The target was a bacterial phage P1-related protein.

Target sequence: MATNMADNNWLPPIMPCADLNDWQRYEDILYKVYLDDLFHNPPKYLGMVVKTKYHPPYKNKAYSFWHLTHEGKIEDQRTPDLRRCERLCWVKPIINHHQDLMCWVRPDKNNRHYIWHKNEKYLIVLQPIKDFYLLVTAYQISEVWRAERYTQEAERYA

Starting nanobody (the binder), numbered sequentially: QVQLVESGGGSVQAGGSLRLSCVASGDSRRIVTNGWFRQAPGKEREGVAALIRRGGITYYADSVKGRFTVSLDNAKNTVYLQMNSLKPEDTALYYCAATFEVALDWTDESLYAYWGQGTQVTVSA

A model of the two together, with the target as the first chain:
Amino acid sequence: MATNMADNNWLPPIMPCADLNDWQRYEDILYKVYLDDLFHNPPKYLGMVVKTKYHPPYKNKAYSFWHLTHEGKIEDQRTPDLRRCERLCWVKPIINHHQDLMCWVRPDKNNRHYIWHKNEKYLIVLQPIKDFYLLVTAYQISEVWRAERYTQEAERYA
Amino acid sequence: QVQLVESGGGSVQAGGSLRLSCVASGDSRRIVTNGWFRQAPGKEREGVAALIRRGGITYYADSVKGRFTVSLDNAKNTVYLQMNSLKPEDTALYYCAATFEVALDWTDESLYAYWGQGTQVTVSA
Repeated sequence: MATNMADNNWLPPIMPCADLNDWQRYEDILYKVYLDDLFHNPPKYLGMVVKTKYHPPYKNKAYSFWHLTHEGKIEDQRTPDLRRCERLCWVKPIINHHQDLMCWVRPDKNNRHYIWHKNEKYLIVLQPIKDFYLLVTAYQISEVWRAERYTQEAERYA
Repeated sequence: QVQLVESGGGSVQAGGSLRLSCVASGDSRRIVTNGWFRQAPGKEREGVAALIRRGGITYYADSVKGRFTVSLDNAKNTVYLQMNSLKPEDTALYYCAATFEVALDWTDESLYAYWGQGTQVTVSA
């Protein structure tokens, strides 16, 4: 069913892997998406560019790529997160359409900015840096109670 | 559910060109990979070209590289196969196919969930 929200007509389809035995080629396709969307033609948030981290690279791919597609902190122990992988192509469009979404600043020491796509339960967290925003994380929230808390937080600090 | 309809087939002299179209309807916005296949009389159906829509990544059979180009018009939800420098051996029924997944083994017909009815291309010497 198409959503009644106008913002969903800009969200591209997820990109599931048809054959997990071709994982390395799928990973390379995802890295092309990462480079196209988040490195070469990065999105903007509140008029400033959103940047990602390259260092430290692993297997000639950027640090943020692994964070956005995998679970774990140690590179040779990371495991793929298929839900993150399939939705990597959502990060740029969601940031670019932030004015159509629930956005807020958490009033804490870090003053992080949150972009919340309620219907897809997709969260993006940005850290303000001097003249740009750093993409901290982006993923779909699976637990209903956590998704509801983000919606309530967005309403509170809107 | 996706419906695919091919058009643009016909008869042409060797060395000529044709442009096939594949219009998708239904859940067509969910398509991730498009494929073009062909079947010549008495032969098995074979992969011709494929397109992974995100990033514009294309694959071609060796027999058509440099002559055929697959492309997408997202606004019209139409995939094209531009066929140049046609040869009599390109004579076949051409099918478009689609799936909601990244199909890296792009010649494997089993990875494509949706198929058109085909359009005939005939290339005379």

All structures and outcomes here were computed, and no binding measurements contributed to them.

For the R30F/L104F variant, the interface was predicted to be weaker, and the starting nanobody remained the working design. In CDR3, L104 had rested against the target's D22, R25, Y26 and I29, while R30 in CDR1 only grazed target P13. The variant could not be placed reliably. A rigid ring may have fitted the leucine's site poorly, but the edits were not tested separately.

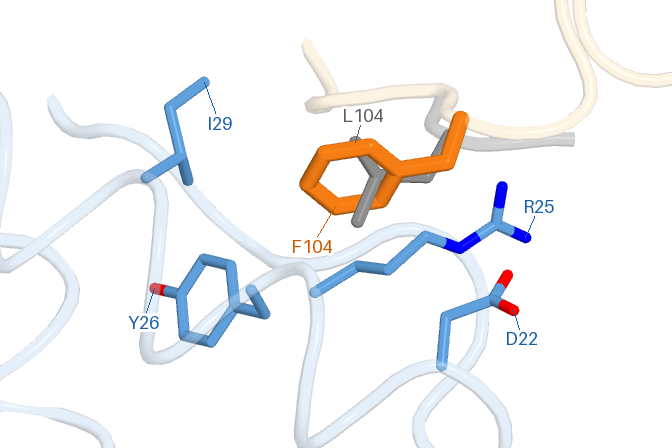
L104F near target D22, R25, Y26 and I29, with the old side chain gray, the new one orange and target residues blue. The close-ups each come from a single predicted structure, whose polar contacts are dashed; the description keeps to bonds found in a majority of the models.

The R29I/L104R variant was dropped, with much worse predicted binding and no dependable pose. The binder's R29, in CDR1, had touched target N9 and hydrogen-bonded to its backbone, which an isoleucine side chain cannot do. Arginine at 104 also brought a positive charge toward target R25 and a partly hydrophobic surface. Either change could have been responsible.

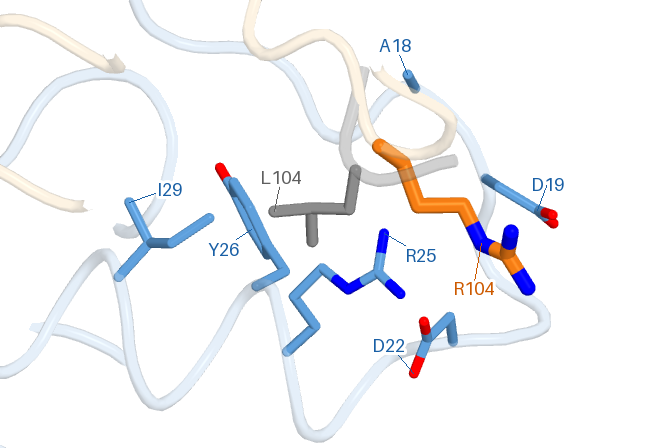
L104R with target D19, D22, R25, Y26 and I29.

Once V102I was introduced, the modelled interaction strengthened, and this variant became the working design. In CDR3, valine had contacted target M15 and Y26 and formed backbone-to-backbone hydrogen bonds with P16 and A18. Isoleucine kept all of this and also reached C17 and I29, suggesting that its extra carbon filled spare hydrophobic space. The binder's L104 left target I29 but gained contact with C17 and D19, including a backbone hydrogen bond to D19.

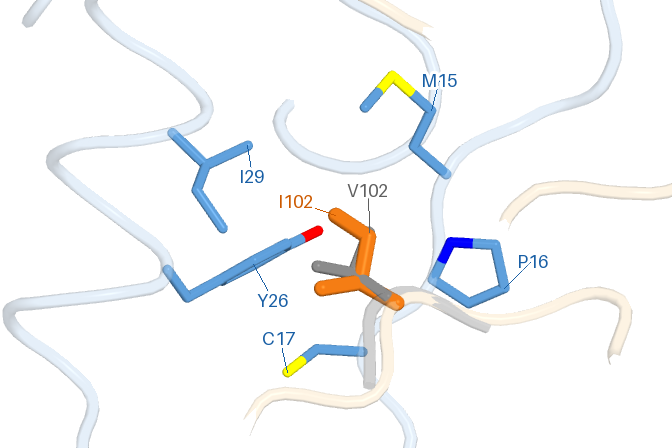
V102I among target M15, P16, C17, Y26 and I29.

With R54Y present, the binder's predicted hold tightened, and the edit was carried forward. The CDR2 arginine had lain against target M15 and C89 and formed a salt bridge with D37. Tyrosine replaced that bridge with a hydrogen bond, added another to the backbone of C89, and extended its packing to P12 and V33. A ring with a polar tip seemed well suited to this hydrophobic site with polar edges. Elsewhere, binder V32 met target M15, and binder I102 lost target C17.

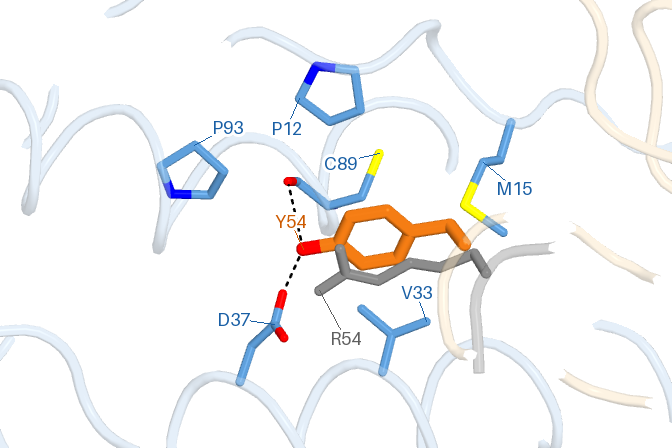
R54Y among target P12, M15, V33, D37, C89 and P93.

The binder bearing D105E was predicted to stick far less well than the working design and was discarded. D105, in CDR3, had hydrogen-bonded to target D19 through its backbone. Glutamate kept the charge and was only slightly longer, yet no convincing pose emerged. The contacts did not explain this, though aspartate may have helped shape the loop.

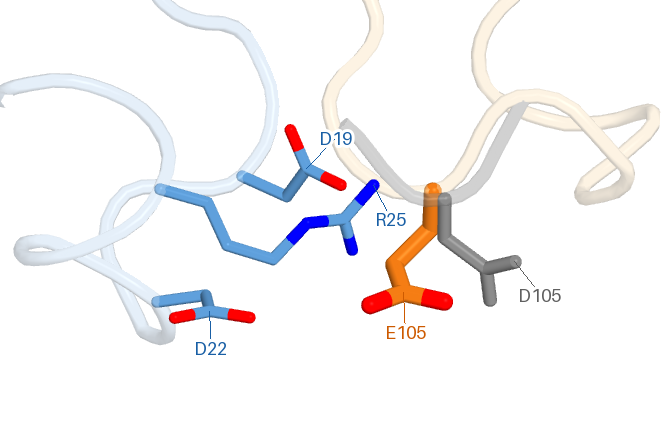
D105E, laid onto the earlier design's pose, with target D19, D22 and R25.

For the E101W variant, computed binding was much worse, so the working design stood. Tryptophan touched the same target residues as the CDR3 glutamate had: P16, C17 and A18. Binder G55 gained a backbone hydrogen bond to target K32, but binder R29 lost its hydrogen bond to N9, Y54 lost its bond to C89, and V32 left M15. The large ring may have shifted the nanobody enough to disturb its other loops.

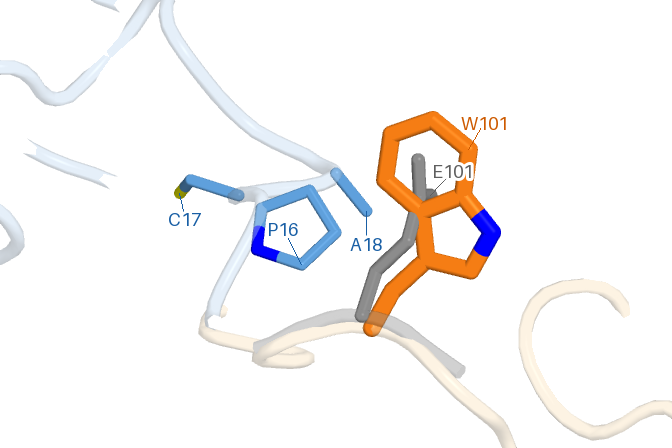
E101W beside target P16, C17 and A18.

The G55E variant was set aside, as its predicted binding fell steeply. This CDR2 glycine had only brushed target K32, and with glutamate there the complex could not be modelled with confidence. A long acidic side chain may have been crowded against the target helix or repelled by its D36 and D37.

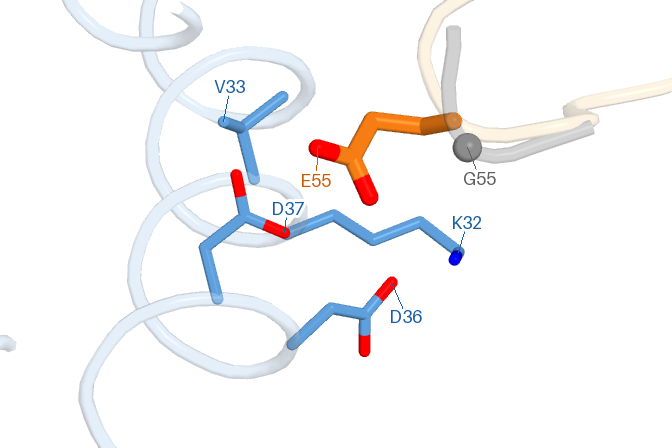
G55E, laid onto the earlier design's pose, with target K32, V33, D36 and D37.

Once E101S was introduced, the predicted interaction grew stronger, and the edit joined the working design. Glutamate had touched target P16, C17 and A18, whereas serine retained only P16, so added contact did not explain the gain. Removing a negative charge near the target's acidic D19 and D22 may have helped, although the tryptophan result showed that this alone was not enough.

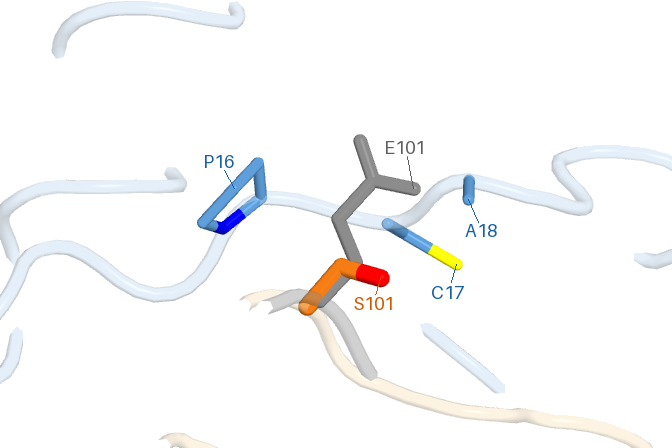
E101S beside target P16, C17 and A18.

With G55A/D108N present, the modelled grip tightened, and both edits were kept. Glycine 55 had been skimming target D36, while alanine formed a backbone hydrogen bond to K32. The binder's I57 picked up target I29 as its I52 let go, and binder V32 lost target M15. Position 108, in CDR3, made no lasting contact before or after. Alanine may have steadied CDR2, or losing another negative charge may have helped, but neither edit was isolated.

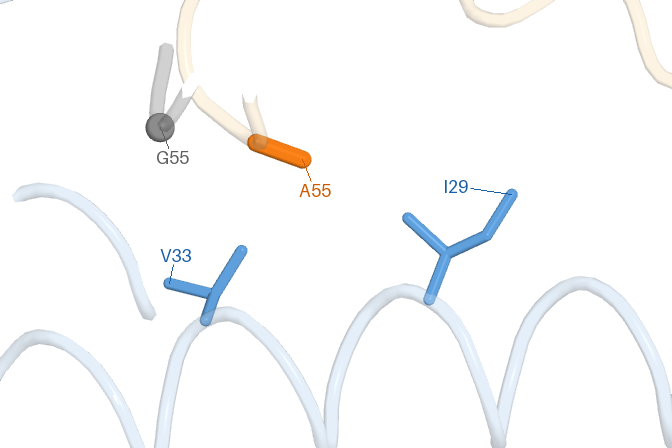
G55A with target I29 and V33.

The binder bearing I57P was expected to stick much more weakly than the working design and was not kept. In CDR2, isoleucine had leaned on target I29 and K32, but proline made only glancing contact with I29. It probably lacked the reach to cover this helical surface and may also have strained the binder's backbone.

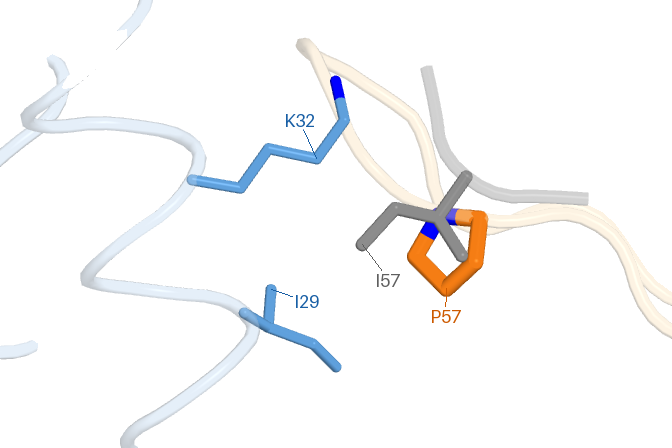
I57P facing target I29 and K32.

For the F100S variant, predicted binding was about the same, and the working design kept F100. Both side chains at this CDR3 position made only marginal contact with target I14 and P16, so the ring apparently contributed little to the interface.

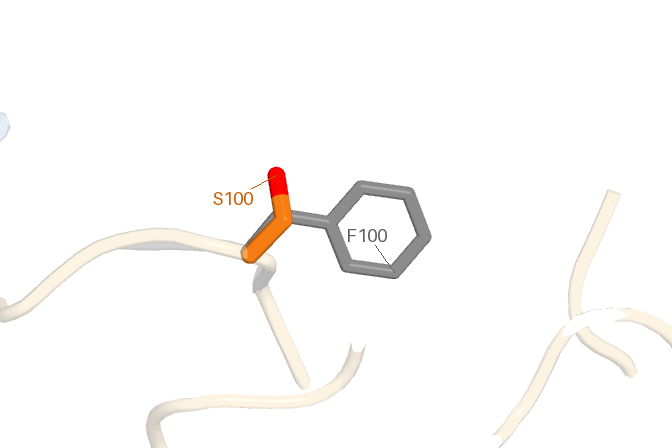
F100S, with no target residue close enough to be drawn.

The S101Y variant brought no real gain or loss in predicted binding, and serine stayed. In the working design, S101 touched target P16 and A18, and tyrosine added C17. Binder R29 gained a hydrogen bond to target N9 and binder V32 regained M15, but L104 and D105 lost their contacts with target D19. These changes may have cancelled out. Since tyrosine was tolerated, bulk alone could not account for the tryptophan result.

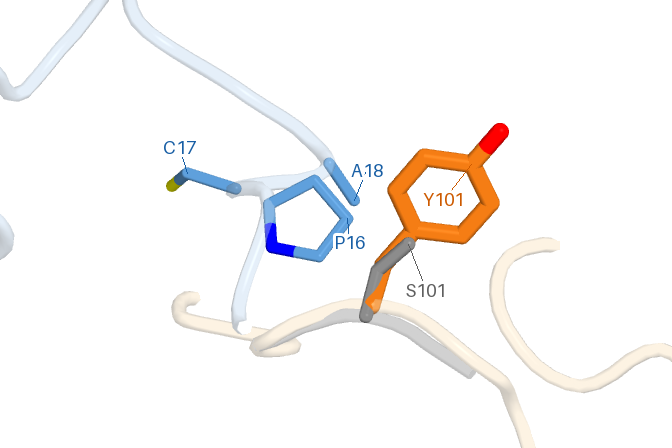
S101Y beside target P16, C17 and A18.

Once S101K/L104D was introduced, the computed interaction weakened sharply, and the pair was rejected. No trustworthy pose was found. L104 had been nestled among target C17, D19, D22, R25 and Y26, where aspartate would offer less hydrophobic surface and put a negative charge beside acidic residues. That was a plausible cause, but lysine in place of the small S101, next to target P16 and A18, could also have contributed.

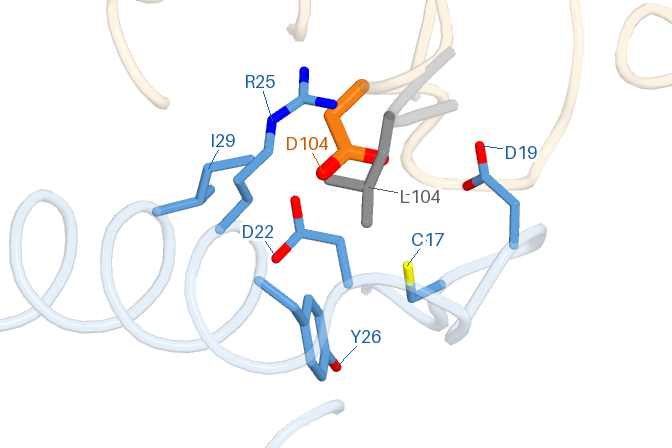
L104D, laid onto the earlier design's pose, with target C17, D19, D22, R25, Y26 and I29.

With R30V/I102V present, the predicted hold loosened, so neither edit was adopted. Binder position 30 only grazed target P13 with either side chain. Valine at 102 kept its backbone bonds but lost target C17 and I29, while binder L104 moved back to I29 and away from C17 and D19. Binder V32 regained target M15. This largely reversed the changes seen with V102I alone, pointing to position 102 as the likelier cause.

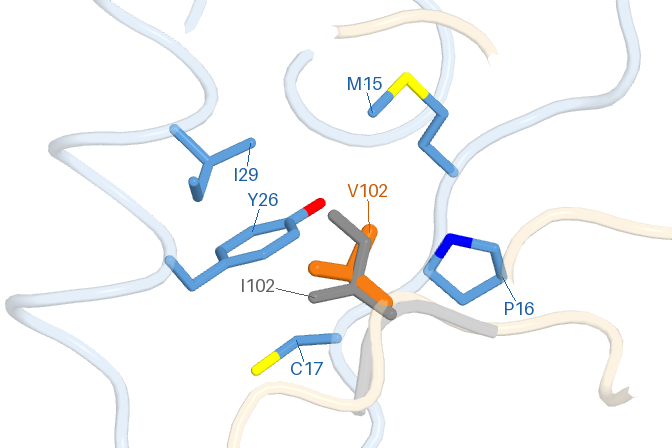
I102V among target M15, P16, C17, Y26 and I29.

The binder bearing Y54H/L111I was predicted to stick less well than the working design, which stayed unchanged. Histidine still hydrogen-bonded to target D37 and touched M15, V33 and C89, but it lost P12 and the bond to the C89 backbone, presumably because it was shorter. In CDR3, isoleucine at 111 gave up leucine's contact with target D19, as did binder L104 and D105, although V32 regained target M15. Either edit could have caused the decline.

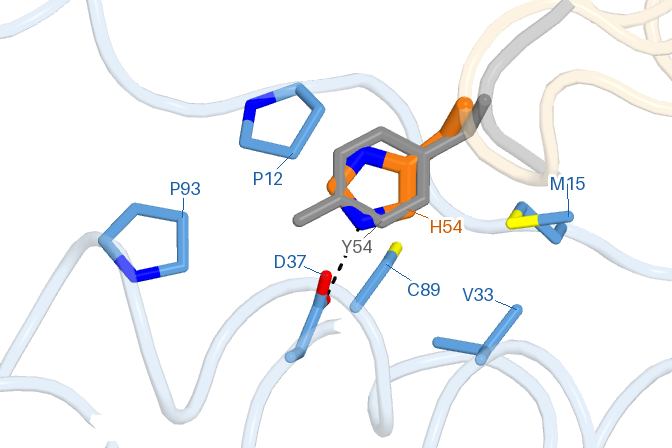
Y54H among target P12, M15, V33, D37, C89 and P93.

The best design overall carried R54Y/G55A/E101S/V102I/D108N. It had a confidently modelled interface and was predicted to bind far better than the start.

Final sequence: QVQLVESGGGSVQAGGSLRLSCVASGDSRRIVTNGWFRQAPGKEREGVAALIRYAGITYYADSVKGRFTVSLDNAKNTVYLQMNSLKPEDTALYYCAATFSIALDWTNESLYAYWGQGTQVTVSA

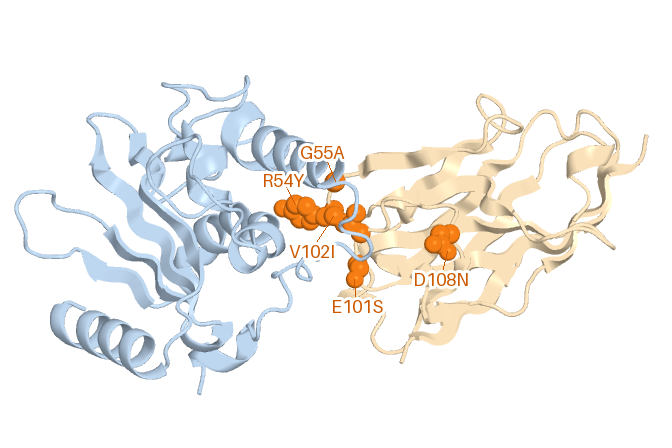
The final complex, with the target pale blue, the binder pale orange and side chains that differ from the start shown as orange spheres.

The predictions favored an interface carried by binder positions 54, 102 and 104. Tyrosine suited 54, covering target P12, M15 and V33 while hydrogen-bonding to D37 and the C89 backbone. Isoleucine suited 102, filling the space among target M15, C17, Y26 and I29 while its backbone paired with P16 and A18. Leucine remained at 104, against target C17, D19, D22, R25 and Y26. Every variant with an aromatic or charged residue there fared worse, though each carried a second edit.

Around this core, the models favored keeping binder R29 at target N8 and N9, I57 against target I29 and K32, and D105 and L111 at target D19. They preferred a small residue at 55 and serine or tyrosine over glutamate at 101, and they tolerated serine at 100. The edits most clearly to be avoided, on these predictions, were glutamate at 55 or 105, proline at 57 and tryptophan at 101.